Reshaping a nanobody for a threonyl-tRNA synthetase editing domain

The target is a threonyl-tRNA synthetase editing domain-containing protein from Gammaproteobacteria.

Target sequence: MKLLVFHAKSFRFEPEKRSSELGPEAPPPGSSEITDALVAFVHCEPRDANRRDAVIKQAVKYFEWLSRKRELSKFLLHSFAHLDEERAPPEVALDLLGTLAEQLRGKGFEVLETPFGWSLSWTLATPGHPHAKTFKVL

Starting nanobody: QVQLQESGGGLVQAGGSLRLSCAASGTTLDDYAVGWYRQAPGKERELVAGIVTEKYTYYADSVKSRFTISRDNAKNTVYLQMNSLKPEDTAVYYCAARKLSYFGSSYWGQGTQVTVSS

Predicted starting complex, target first:
Amino acid sequence: MKLLVFHAKSFRFEPEKRSSELGPEAPPPGSSEITDALVAFVHCEPRDANRRDAVIKQAVKYFEWLSRKRELSKFLLHSFAHLDEERAPPEVALDLLGTLAEQLRGKGFEVLETPFGWSLSWTLATPGHPHAKTFKVL
Amino acid sequence: QVQLQESGGGLVQAGGSLRLSCAASGTTLDDYAVGWYRQAPGKERELVAGIVTEKYTYYADSVKSRFTISRDNAKNTVYLQMNSLKPEDTAVYYCAARKLSYFGSSYWGQGTQVTVSS
């Protein structure tokens, strides 16, 4: 699992086109913007299918650490299968992301998810310091 | 309304076996990721085993090779076969199902007690 995480001053998105049968037929109602949050672009890898529990535990620990270091308690999780040539099957990616979101919510974090199976337009505003982004391979 | 009902818990001697069942009503489990979780007194709830499709199964290291998760879509039921049970496996076991969709809610059963005597 590859994680590209930003400190977002703001992140706004709009679902534009359904790209998978696993996507809802209509984009769900709710917030299409989050502010002062950790926005994670999550690439699920083929090997994650065989180590689900381990990779989720590692991801939760990493996000808890980032939350403390950045003093941010809000997350947005975005499925982003463009950080490598190979990717997990979509069903596995959807399960990993959904479970990660649920476990973070269970630890008291506010968690938003972008609609899986939809192509999005999005805008990201980051502060101009070196800690505004991190990359982690799990 | 989606409801999950666990059954098959009970008291068993160490080395014994139990089969837990999770029957769903109000939906079909075809489009769900289903997991078995357990919680011992004073401990966090932990994933024991999960099944996403018939292809993708997951196990905690502590139960790997002893437990087998399976699904029977015709009976709308997920099973956890628990073999070579140890006192450390004593917990309340919960079934949870999450729809494989962006807005997929999680549904939880009420739990079934498993007690393994030494």

Every structure and binding outcome here is computed rather than measured.

The first mutant, S106G, removes the side chain of the binder's Ser106 in CDR3, whose contacts are unknown because the starting design cannot be placed reliably on the target. Would it be a stronger or a weaker candidate? Neither; predicted binding is about the same. Its placement is also uncertain, and the starting design remains the incumbent, the best so far.

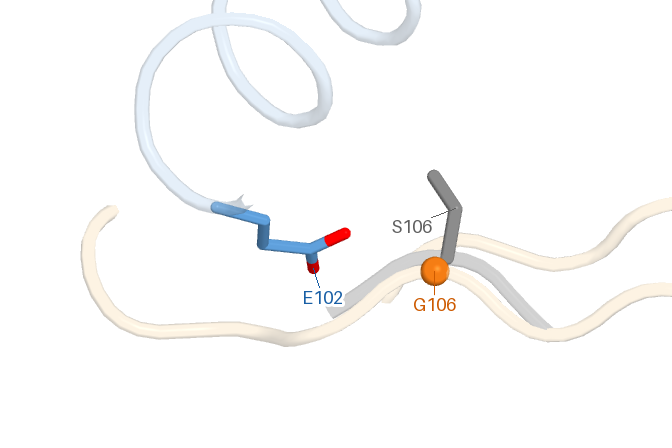
S106G near target Glu102, with the old binder laid onto the new pose, the old side chain gray, the new residue orange and the target blue. The close-ups each come from a single predicted structure, whose polar contacts are dashed; some don't hold up in repeat predictions, and the text doesn't count them.

Y58R puts a positive charge in place of CDR2's Tyr58, which has no established partners. Should it be avoided? Yes, predicted binding drops. With no trustworthy pose, there are no contacts to explain why.

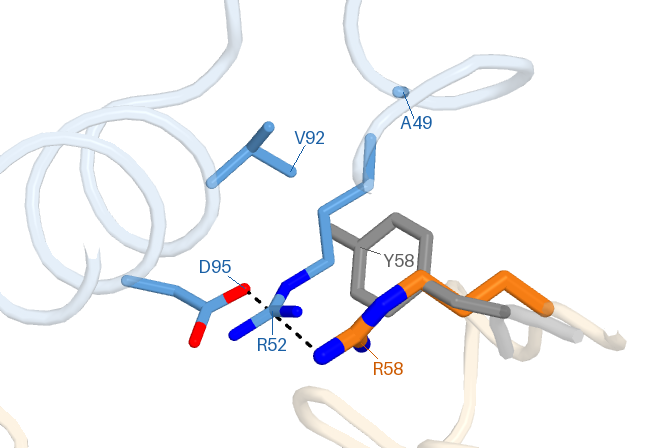
Y58R with target Ala49, Arg52, Val92 and Asp95.

Y58Q/R98H/Y102I changes Tyr58 along with CDR3's Arg98 and Tyr102, whose contacts are equally uncertain. Is it a gain or a loss? Seemingly a loss in predicted binding. The mutant finds no clear position, and no single swap can be blamed.

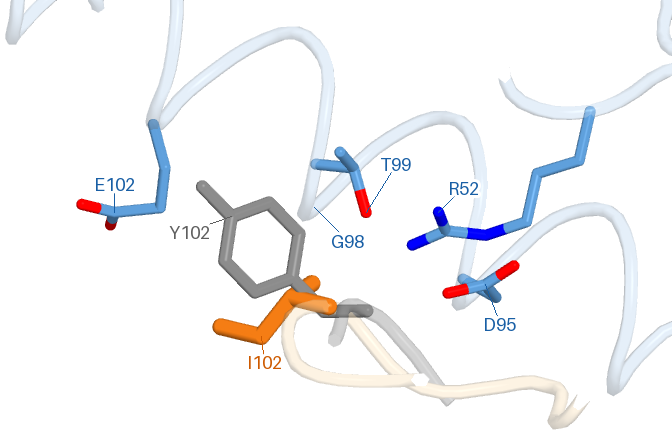
Y102I near target Arg52, Asp95 and Glu102, with the old binder overlaid on the new pose.

R98Y trades the binder's Arg98, still without known partners, for an aromatic residue. True or false: this strengthens binding. False; predicted binding gets weaker. The charge may be useful, but the pose is too doubtful to tell.

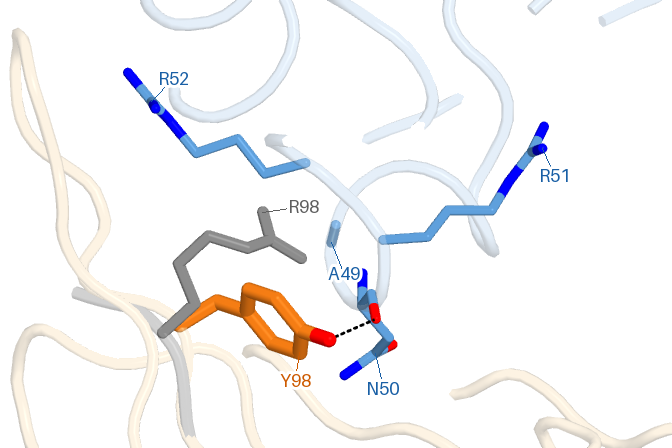
R98Y near target Ala49 through Arg52, with the old binder overlaid on the new pose.

R98I/L100T/Y102F alters Arg98, Leu100 and Tyr102 in the still unplaced CDR3. Gain, loss or no change? A predicted loss. Again no dependable pose offers a reason, and the starting design stays the incumbent.

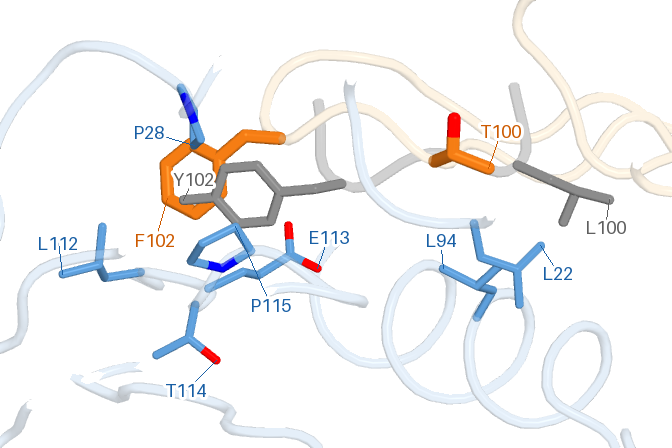
Y102F and L100T near target Leu22, Pro28, Leu94 and Glu113.

A33T/F103L replaces Ala33 in CDR1 and Phe103 in CDR3, neither with defined contacts. Would this be a stronger or a weaker candidate? Far stronger, the prediction suggests. A credible pose appears: binder Thr33 rests against target Asp95 and hydrogen-bonds to it, while binder Leu103 lies against target Glu113. The new hydroxyl may anchor the binder, or leucine may fit where a ring did not, but their effects cannot be separated. This mutant becomes the incumbent.

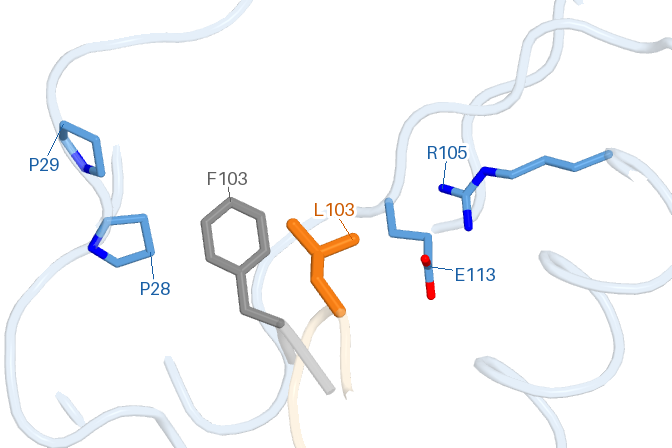
F103L with target Pro28, Pro29, Arg105 and Glu113.

S101G trims CDR3's Ser101, which only grazes target Leu94. Should it be avoided? On this incumbent, yes: predicted binding drops sharply. The pose becomes unreliable again. So faint a contact hardly explains that; perhaps glycine loosens this version of the loop too much.

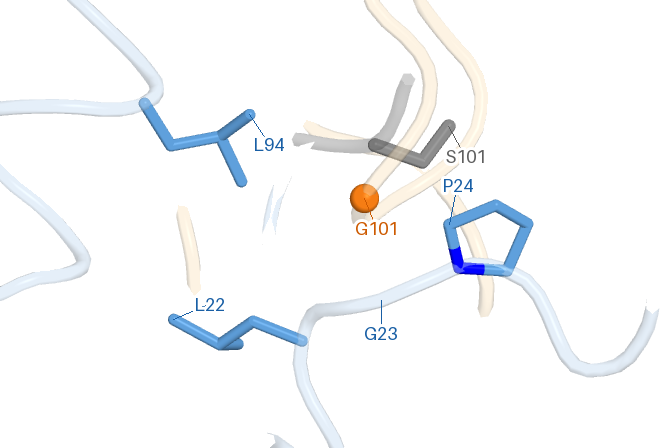
S101G with target Leu22, Gly23, Pro24 and Leu94.

L100F/S101G/L103S combines that swap with changes to binder Leu100, which touches target Glu91, Leu94 and Asp95, and binder Leu103, which touches target Glu113. Does it amount to a gain or a loss? Seemingly a gain in predicted binding, and all three swaps join the incumbent.

The pose shifts. Binder Phe100 nestles against target Leu22 and Leu94, a good hydrophobic match. Binder Ser103 keeps the Glu113 contact and hydrogen-bonds to that residue's backbone and to target Arg105. Gly101 skims a target patch including Pro24, Pro28 and Phe116. Binder Tyr56 gains contact with target Glu91 and Asp95, hydrogen-bonding to the latter, while binder Thr33 and Leu47 let go of target Asp95 and Asp53, respectively. Glycine may suit the shifted loop, or its neighbors may outweigh its cost.

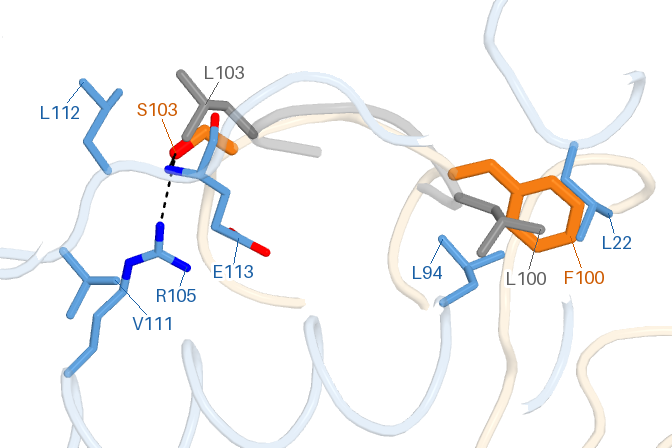
L100F and L103S near target Leu22, Leu94, Arg105 and Glu113, with the old binder overlaid on the new pose.

S106T adds a methyl group to binder Ser106, which hydrogen-bonds to target Glu102 through both backbone and side chain. True or false: this strengthens binding. False; modelled binding weakens. Thr106 keeps only the side-chain bond, binder Tyr56 loses its hold on target Asp95, and binder Tyr102 leaves target Pro28. The branched side chain probably nudges the loop out of position.

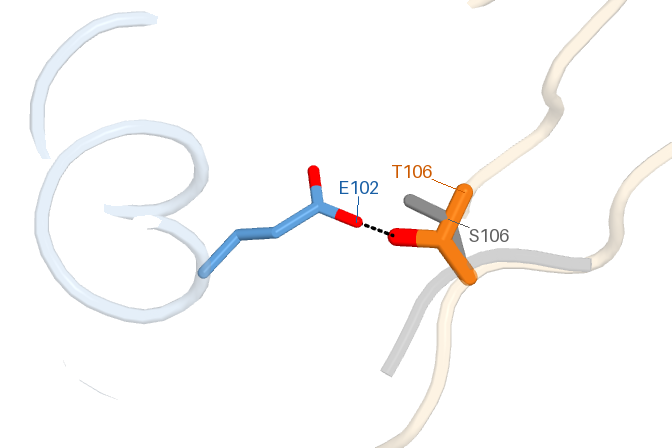
S106T beside target Glu102.

Y58F removes the hydroxyl from binder Tyr58, which lies against target Arg52 and Asp95 and hydrogen-bonds to both. Gain, loss or no change? A predicted gain, making this the incumbent. Phe58 still touches both residues without the hydrogen bonds, and binder Arg98 now presses against target Glu102. The ring seems to be what matters, and dropping the hydroxyl may let the interface settle more comfortably.

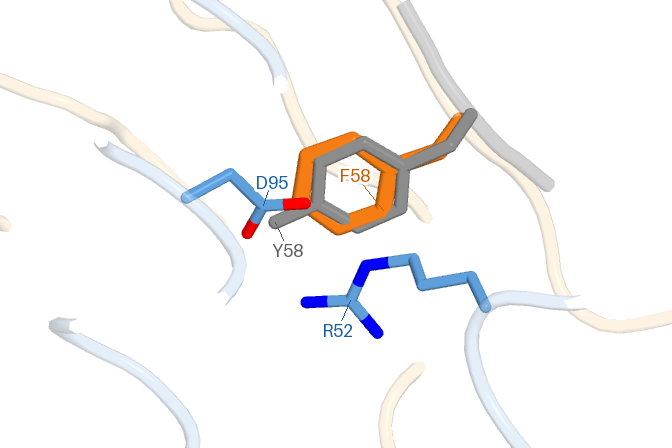
Y58F with target Arg52 and Asp95.

V52T/F100Q puts polar residues at CDR2's Val52, which touches target Glu91, and at binder Phe100, which covers target Leu22 and Leu94. Would it be a stronger or a weaker candidate? Weaker, by prediction. In a different pose, Thr52 meets target Leu22, while Gln100 merely brushes target Leu22, Pro28, Leu94 and Phe116. Glutamine is probably a poor match for that oily patch, though either swap could be responsible.

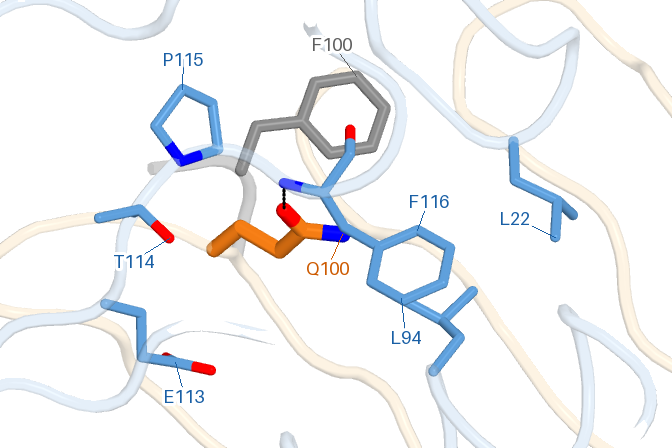
F100Q near target Leu22, Leu94 and Phe116, with the old binder overlaid on the new pose.

F58Y/F100L/G104L reverts binder Phe58, on target Arg52 and Asp95, and Phe100, on the two target leucines. It also enlarges CDR3's Gly104, whose backbone hydrogen-bonds to target Arg105 and Glu113. Should it be avoided? Yes, predicted binding falls steeply. No reliable pose survives. Leucine at 104 may block the backbone's close approach, but the reversions could contribute too.

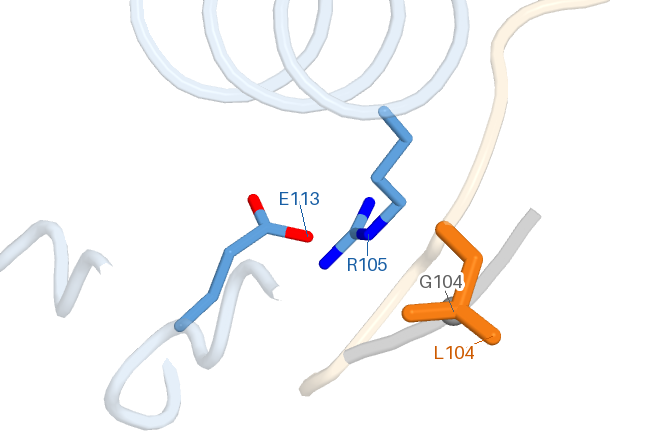
G104L with target Arg105 and Glu113.

F100L/Y102I removes two binder rings: Phe100, on target Leu22 and Leu94, and Tyr102, on target Pro24, Pro28 and Pro29. Is that a gain or a loss? Seemingly a large loss in computed binding. Leu100 reaches only Leu94, Ile102 misses Pro29, and binder Tyr56 loses its hydrogen bond to target Asp95. Aromatic rings stack well on prolines, and the smaller side chains likely cover too little surface, although neither swap is tested alone.

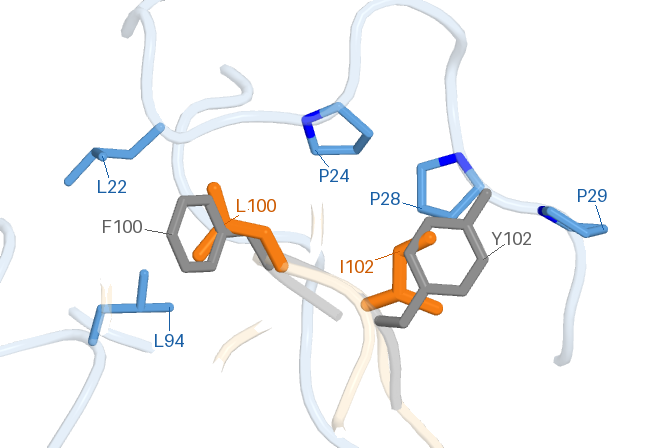
Y102I and F100L with target Leu22, Pro24, Pro28, Pro29 and Leu94.

Y56T/G101E/Y102I replaces CDR2's Tyr56, which touches target Glu91, Val92 and Asp95 and hydrogen-bonds to the last, plus binder Gly101 and Tyr102 beside the target's prolines. True or false: this strengthens binding. False; predicted binding gets far weaker. The binder sits differently, with Thr56 on target Glu21 and Glu101 just reaching target Glu113. Ile102 meets target Phe13, Ser32 and Leu112, and forms a backbone-to-backbone hydrogen bond with Glu113. Losing two rings while pushing a charge toward a largely nonpolar patch plausibly undoes the earlier fit.

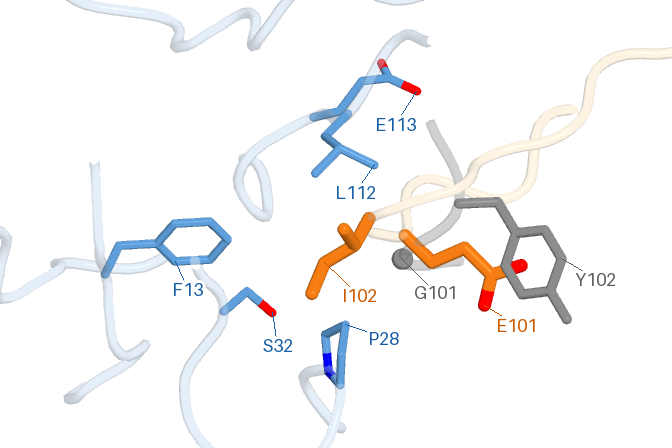
Y102I and G101E near target Phe13, Ser32, Leu112 and Glu113, with the old binder overlaid on the new pose.

T53Q/G101I/S106R enlarges three binder residues: CDR2's Thr53, against target Glu91; Gly101, near the target's prolines; and Ser106, bonded to target Glu102. Gain, loss or no change? A large predicted loss. The binder can no longer be placed with confidence. Crowding is a reasonable guess, even though arginine could in principle pair with Glu102, but no swap can be singled out.

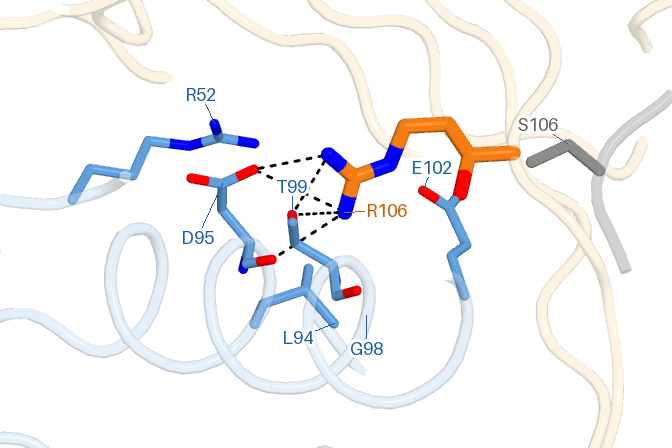
S106R near target Asp95, Gly98, Thr99 and Glu102.

The best design overall is the incumbent carrying A33T/Y58F/L100F/S101G/F103S, which has a confidently modelled interface and is predicted to bind far better than the start.

Final sequence: QVQLQESGGGLVQAGGSLRLSCAASGTTLDDYTVGWYRQAPGKERELVAGIVTEKYTFYADSVKSRFTISRDNAKNTVYLQMNSLKPEDTAVYYCAARKFGYSGSSYWGQGTQVTVSS

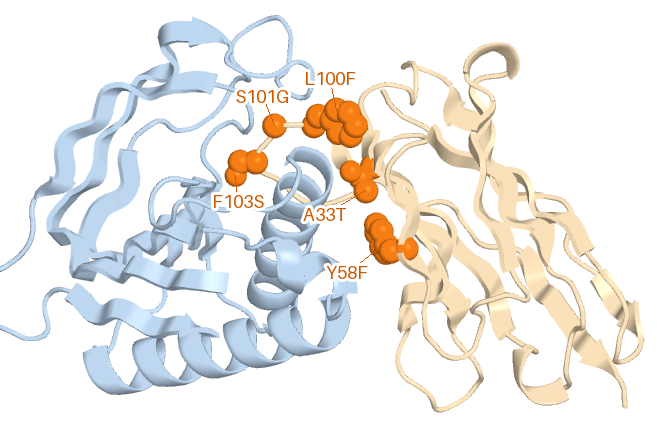
The final complex, with the target pale blue, the binder pale orange and the side chains that differ from the start as orange spheres.

Against this target, the predictions favor aromatic side chains in both CDR3 and CDR2. In CDR3, Phe100 spans target Leu22 and Leu94, and Tyr102 covers the target's proline-rich loop. In CDR2, Tyr56 hydrogen-bonds to Asp95 on a target helix, and position 58 does better with phenylalanine than tyrosine against target Arg52 and Asp95. The binder's compact Val52 and Thr53 rest on target Glu91. Thr33 arrives with the first clear pose but no longer holds Asp95.

They also favor small residues that bring CDR3 close: Gly101 alongside Phe100 and Ser103, Ser103 and Gly104 for hydrogen bonds to target Arg105 and Glu113, and unbranched Ser106 for target Glu102. Binder Arg98 supplies a positive charge, forming salt bridges with target Glu102 and Glu113 despite the nearby target Arg105.

The predictions argue against removing the rings or Arg98, and against adding bulk at binder positions 101, 104 or 106, though much of that evidence comes from combined swaps. Gly101 is favored only in company: it is a large predicted loss alone, yet belongs to the best design when Phe100 and Ser103 come with it.